Nanobody variants against an ArsR-family regulator

Our target is an ArsR-family transcriptional regulator from Actinomycetota: MSKEGFKALADPTRRRMLELLRDGSMTAGEIAAHFDMTKPSISHHLGKLKAAGLIEDERRGQQIIYTLNMTVMQSLMRWFYSFSDATDSEGSHDPRS

Our starting binder is this nanobody: EVQLVESGGRLVRTGGSLRLSCAASGFVDSIAFMGWFRQAPGKEREVVAAIMLVAGLTWHADFVKGRFTISRDNAKNTVYLQMNSLKPEDTAVYYCVALAVLDEDMDEPLGYWGQGTQVTVSS

In silico complex, binder last:
């Protein structure tokens, strides 16, 4: 499925941004209040999440509102299924091997 | 490195309930997904349930929907599988699995398995 979506999850800052959005949409300013970093750095991370399809933005007046893209987030769960199919032949950490 | 320790498997009667736990330790900040697989004797391993830790999104296999619920404890890096209305067909070794993402250059997640915990459902 989306390798860009999975790669976007590698950064702990981006994972925390997704956690903040779990309960609802937020403005960039609301998200930024949880981090000790510059506004350009916040925008960079939000841009990577948006490019990966993990979040969406919507303009509301002069502000941008971010929300989780639940369809793409759910598609990343399919990696979990593929992991099961791929690892049966390897048998590495399997306690029965 | 990530280590996973399952607990809670035991013998229960048909219709009973059981709660499995999986505690993660080590480099737990890299874990993106956790879940449960099971394998009955002579059968292939199958996915039971999964959770995306950061967003709290859950998924359950159709054969357990309505009976099993995956959840997490954010404070303890622990994932649970609540198993209700157990049937003899649920008899299997249940494995905890974690999928970790270490950096943006990875094409696929790293997988870690627990040792497994036996669940036996008697008629």
């Amino acid at each position: 499925m989306s390798k860009e979506g999975f790669k976007a999850l590698a950064d702990p800052t981006r994972r925390r941004m997704l956690e903040l959005l779990r309960d609802g949409s937020m403005t960039a300013g609301e998200i930024a209040a949880h981090f000790d970093m510059t506004k350009p750095s916040i925008s960079h991370h939000l841009g990577k999440l948006k490019a990966a399809g993990l979040i969406e933005d919507e303009r509301r007046g002069q502000q941008i509102i971010y929300t989780l893209n639940m369809t793409v987030m759910q598609s990343l769960m399919r990696w979990f299924y593929s992991f099961s199919d791929a690892t049966d032949s390897e048998g590495s950490h399997d306690p029965r091997s | 490195e990530v280590q996973l320790v399952e607990s809670g498997g035991r013998l229960v009667r048909t219709g009973g309930s059981l709660r499995l736990s999986c505690a993660a330790s080590g480099f737990v900040d890299s874990i993106a997904f956790m879940g449960w697989f099971r394998q009955a004797p002579g059968k292939e391993r199958e996915v039971v349930a999964a959770i995306m830790l950061v967003a709290g999104l859950t998924w359950h296999a159709d054969f357990v929907k309505g009976r099993f619920t995956i959840s997490r404890d954010n404070a303890k890096n622990t994932v649970y599988l609540q198993m209700n209305s157990l049937k003899p067909e649920d008899t299997a070794v249940y494995y905890c699995v974690a999928l970790a993402v270490l950096d943006e250059d990875m094409d696929e997640p790293l997988g870690y398995w627990g040792q497994g915990t036996q669940v036996t459902v008697s008629s």

The site is mostly helical. The target offers a hydrophobic surface that includes F6, L9, M73, M77 and F80, with charged residues such as R14, R15 and K48 nearby. The nanobody meets it with all three CDR loops and part of its framework. Every structure and outcome here is a prediction, with no measured affinity behind it.

Residues are numbered sequentially along each chain, without an antibody scheme. Each round makes one or more swaps in the incumbent, the best nanobody so far.

Round 1. D103F, in CDR3, is predicted to leave binding about the same. Aspartate only grazes the target's A10, and so does phenylalanine, so the added ring seems to find little to rest against.

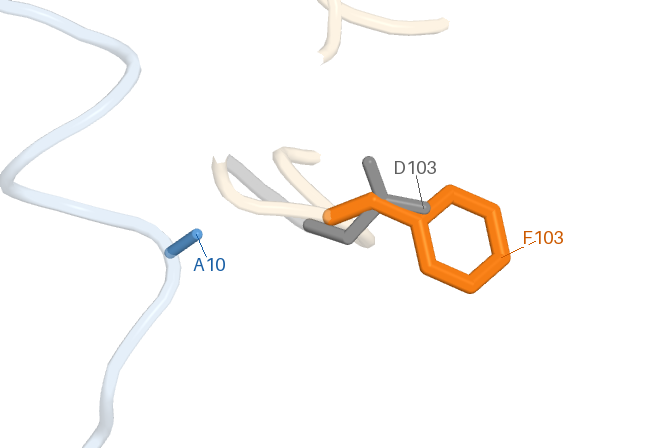
D103F beside target A10, with the old side chain gray, the new one orange and target residues blue. Here and below, any dashes link polar atoms that lie close in one sampled model; some don't hold up in repeat predictions, and the text doesn't count them.

Round 2. D29N, S30G and G35Y in CDR1, with A100L in CDR3, are expected to make little difference. Y35 lies against target F80 and hydrogen-bonds to the backbone of target M77, but the binder's E108 loses contact with target W79. Position 29 keeps its backbone hydrogen bond to target R15, while 30 and 100 stay peripheral. A new contact need not bring a net gain.

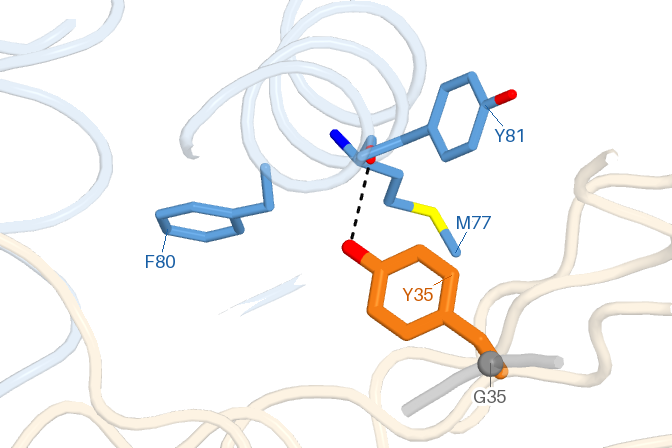
G35Y with target M77, F80 and Y81.

Round 3. A55Q, in CDR2, is expected to hurt. The alanine sits just within reach of the target's R22, L68 and M73, and with glutamine the nanobody cannot be placed reliably. A polar amide may be a poor match for that partly greasy spot.

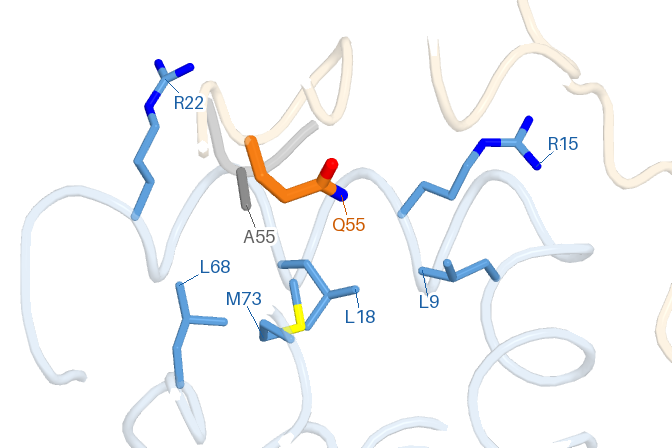
A55Q, laid onto the incumbent's pose, near target L18, R22, L68 and M73.

Round 4. With L57W in CDR2 and L102F and M106Y in CDR3, the nanobody is predicted to bind worse. L57 rests on the target's M70 and M73, whereas the other two positions have only glancing contacts. Tryptophan might crowd those methionines, but the variant's placement is too uncertain to tell.

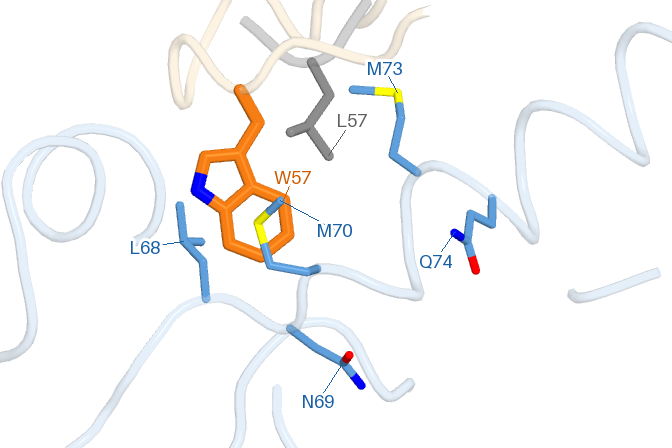
L57W with target L68, M70, M73 and Q74.

Round 5. G35R in CDR1 joins V97T, L99D and Y112R in CDR3, and the set is expected to hurt. In the incumbent, V97 and L99 cover the target's F80 and F83. No dependable complex emerges for the variant, plausibly because burying polar and charged groups against aromatic rings costs them their water.

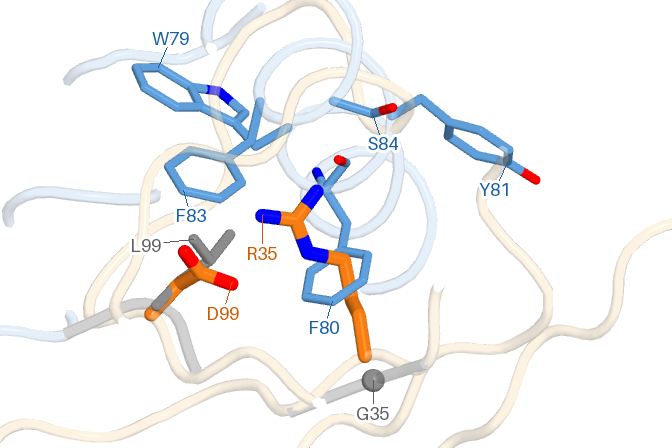
L99D and G35R, laid onto the incumbent's pose, near target W79, F80 and F83.

Round 6. A55I, in CDR2, is predicted to bind far better. Where alanine hardly reaches, isoleucine settles against the target's L18, R22, L68 and M73, and the binder's M52 also picks up target M77. Since glutamine fares worse here, the likely benefit is nonpolar bulk that fills a hollow and buries hydrophobic surface. This variant becomes the incumbent.

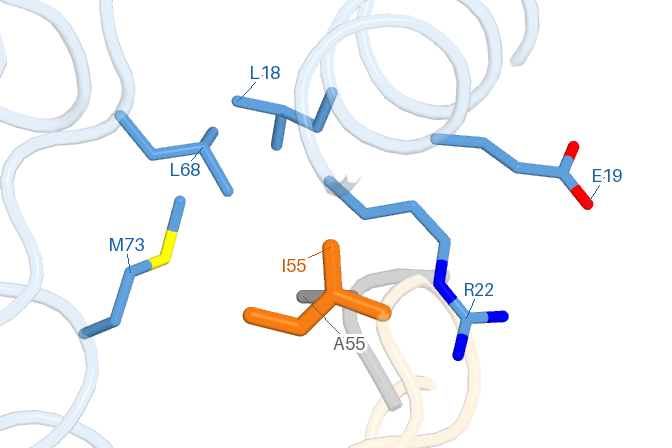
A55I among target L18, R22, L68 and M73.

Round 7. I55Q in CDR2, plus V97Y, D107W and E108Q in CDR3, is expected to hurt badly. The swaps remove the isoleucine's packing and D107's salt bridge to target K7, and leave no trustworthy pose. Round 3 makes glutamine a suspect, although the others may share the blame.

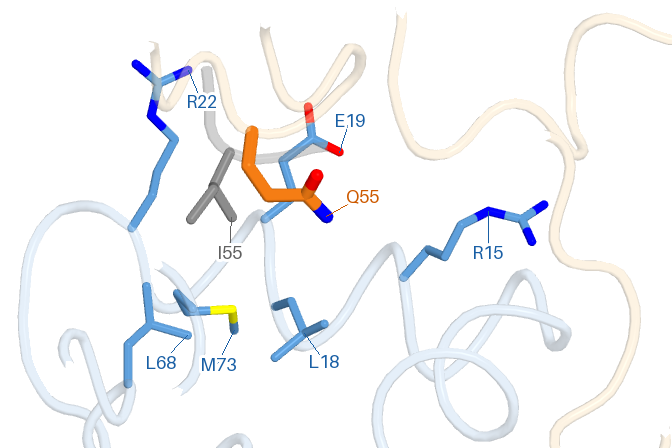
I55Q, laid onto the incumbent's pose, near target L18, R22, L68 and M73.

Round 8. G35P, V54L and E104I, one in each CDR, give a variant predicted to bind far worse. In the incumbent, V54 leans on target R15 and E19, and E104 forms salt bridges with target R14 and K48. Isoleucine cannot pair with those charges, and proline may strain the backbone, but without a reliable structure both remain guesses.

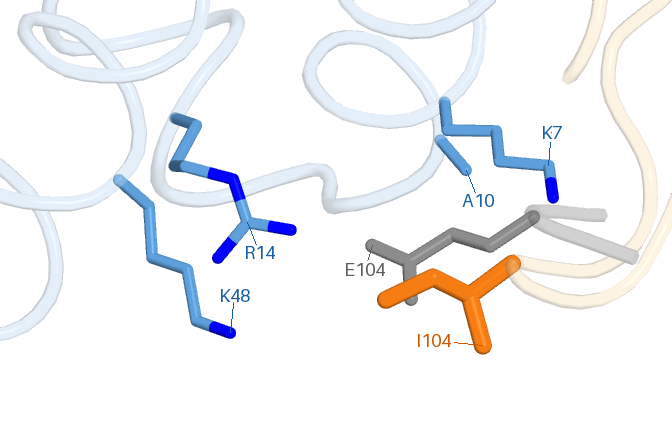
E104I with target K7, A10, R14 and K48.

Round 9. D103S, in CDR3, comes out about even in predicted binding. Serine skims target A10 just as aspartate does, and the binder's M52 trades target L76 and M77 for L9. With round 1, this suggests a tolerant position.

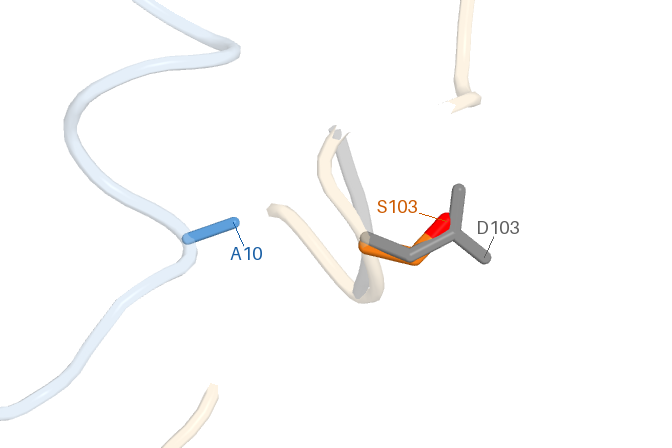
D103S beside target A10.

Round 10. E104S, next door in CDR3, is predicted to bind worse. The salt bridges to target R14 and K48 disappear, leaving serine in faint contact with target K7 and A10. Because this swap stands alone, it is good evidence that the basic patch favors a carboxylate that can reach it.

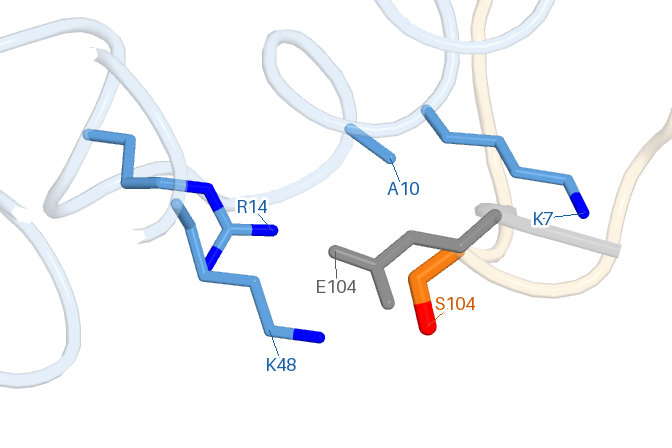
E104S with target K7, A10, R14 and K48.

Round 11. M34E in CDR1, L57G in CDR2, and L99N and E104D in CDR3 are expected to hurt a great deal. Gone are the leucines that cover the target's M70 region and its F80 and F83. Aspartate keeps the charge at 104 but shortens the reach. The variant has no convincing placement, and we cannot separate these effects.

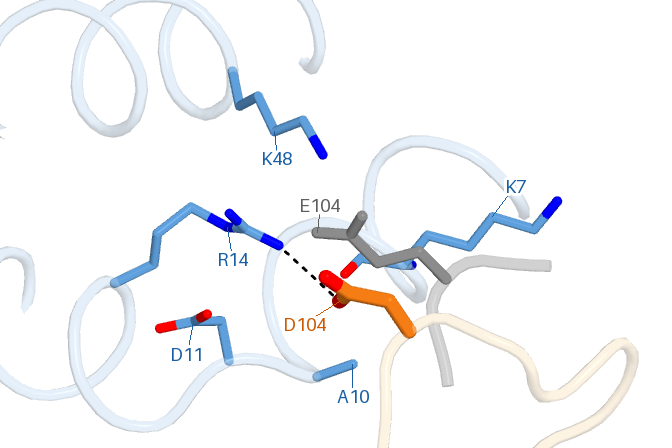
E104D with target K7, D11, R14 and K48.

Round 12. For D29S, in CDR1, predicted binding holds steady. The hydrogen bond to target R15 survives, as we might expect of a bond made through the backbone. The incumbent still carries only A55I.

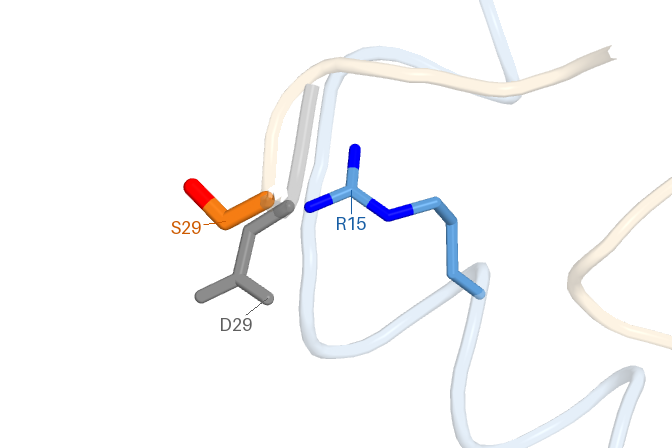
D29S beside target R15.

Round 13. Take F33Y in CDR1, A50S and L57D in CDR2, and Y112R in CDR3, and the nanobody is predicted to bind far worse. Positions 33 and 50 keep their partners, and 112 stays off the interface. D57, however, retains only target M77, losing M70, M73 and Q74. A charge among methionines is a plausible cause, though the added hydroxyls near target F80 could also be costly.

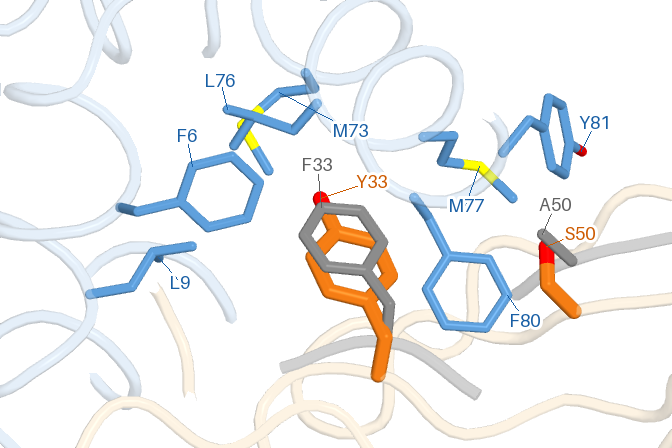
F33Y and A50S with target F6, L76, M77 and F80.

Round 14. D29S and F33I in CDR1, with D103S in CDR3, are expected to help. I33 keeps target F6, M77 and F80 but gives up L76, and the serines preserve the earlier contacts. Each serine is neutral alone, which points to F33I or to the combination, but the contacts do not explain the gain. All three swaps enter the incumbent.

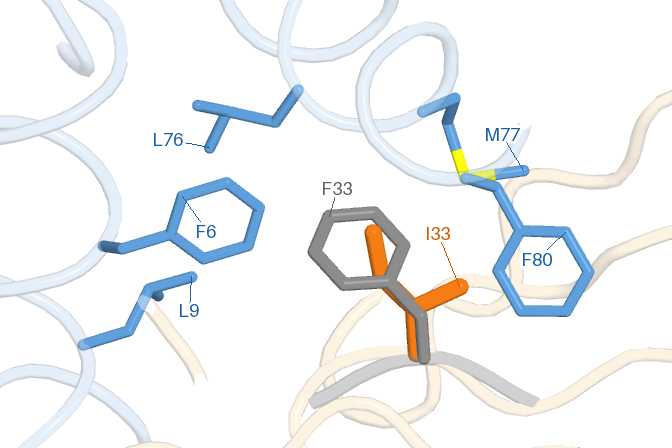
F33I with target F6, L76, M77 and F80.

Round 15. L57P and W59L in CDR2, with D107F in CDR3, are expected to hurt severely. Proline holds on to target M70 but loses M73 and Q74. L59 touches target M77 and Y81, without tryptophan's broad ring, and F107 forfeits the salt bridge to target K7. Any of these losses could contribute.

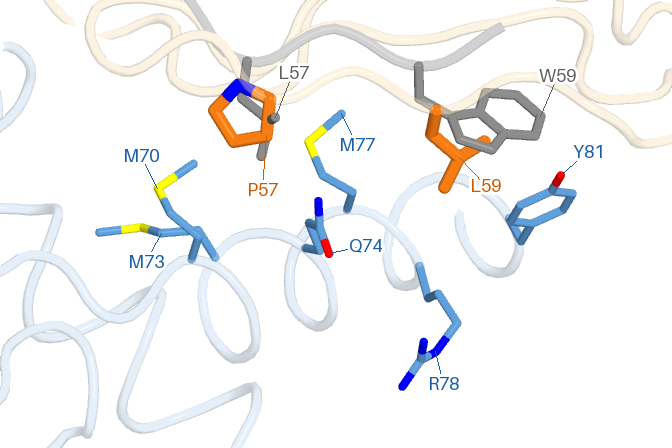
L57P and W59L with target M70, M73, M77 and Y81.

Round 16. The variant with G35K, L57I and D107E, again one per CDR, is predicted to bind far worse. I57 keeps leucine's partners, while E107 pairs with target K3 instead of K7. K35 hydrogen-bonds to the target backbone at Y81 and F83, and the nanobody shifts, pulling its A32 and I33 off target F6. The long lysine may drive that movement, but it is not tested alone.

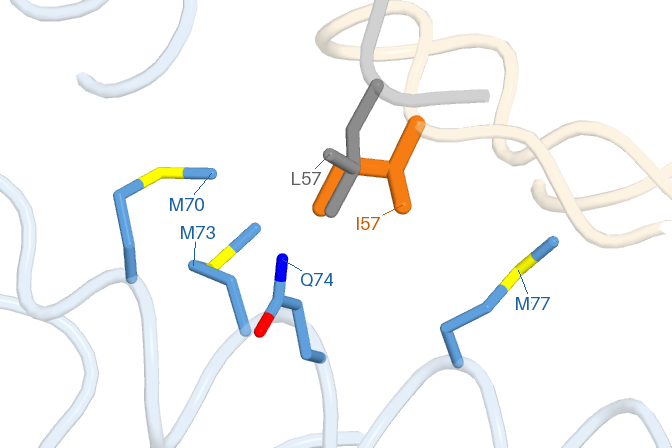
L57I with target M70, M73, Q74 and M77.

Round 17. S29Y and G35D in CDR1, V54I in CDR2 and V97L in CDR3 are together expected to hurt. I54 still meets target R15, but position 29 loses its hydrogen bond there, and L97 leaves target F80 and F83 for S84. The pose moves, and CDR1 again loses contact with target F6, so the cost may lie in how the whole nanobody sits.

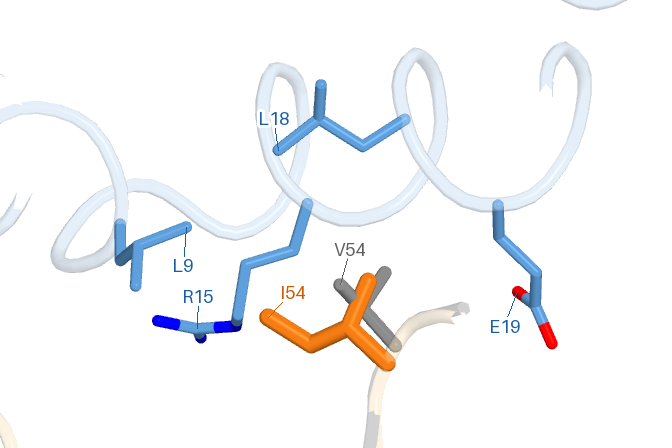
V54I with target L9, R15, L18 and E19.

Round 18. With S29D and I33F in CDR1 and V97A and V101L in CDR3, the nanobody is predicted to bind better. The restored F33 adds target L9 and L76, and L101 reaches target L9 while keeping F6 and A10. A97 largely withdraws from target F80 and F83, and the pose shifts. Closer packing around L9 may outweigh that loss, though no single swap can take the credit. This becomes the incumbent.

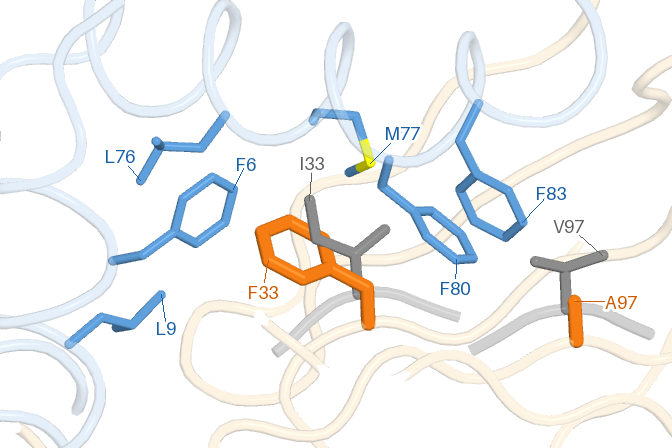
I33F and V97A with target F6, L9, L76, F80 and F83.

The round 18 design is the best overall and is predicted to bind far better than the start. It differs by A55I, V97A, V101L and D103S: EVQLVESGGRLVRTGGSLRLSCAASGFVDSIAFMGWFRQAPGKEREVVAAIMLVIGLTWHADFVKGRFTISRDNAKNTVYLQMNSLKPEDTAVYYCAALALLSEDMDEPLGYWGQGTQVTVSS

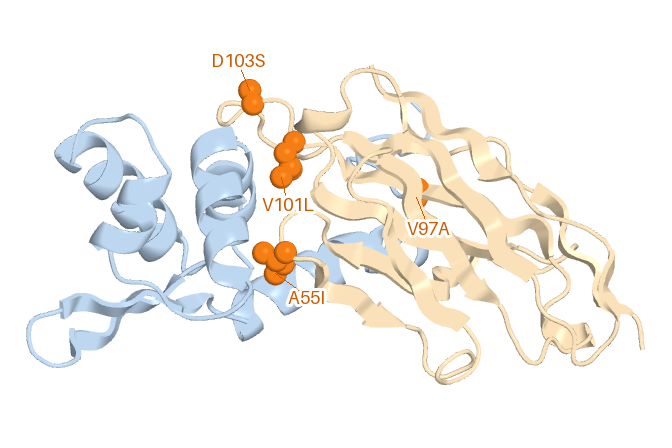
The final complex, with the target pale blue, the binder pale orange and side chains that differ from the start as orange spheres.

So what does this target want? The predictions favor broad hydrophobic coverage with a well-placed charge beside it. The clearest preference is for isoleucine at binder position 55, against the target's L18, R22, L68 and M73. Glutamate at binder position 104, facing target R14 and K48, also has the support of a lone swap.

The rest comes from grouped swaps and modelled contacts, so it is less certain. The favored binder puts L57 on the target's methionines, W59 on target Y81 and L99 against target F80. It covers target F6 with phenylalanine or isoleucine at 33, and combines leucine at 101 with a small residue at 97. Position 103 is permissive, and 29 accepts small polar side chains.

The predictions argue against glutamine at 55 and against losing the acid at 104. Every set that replaces L57, makes 99 polar or puts a charge at 35 is also expected to bind worse, so those swaps are best avoided.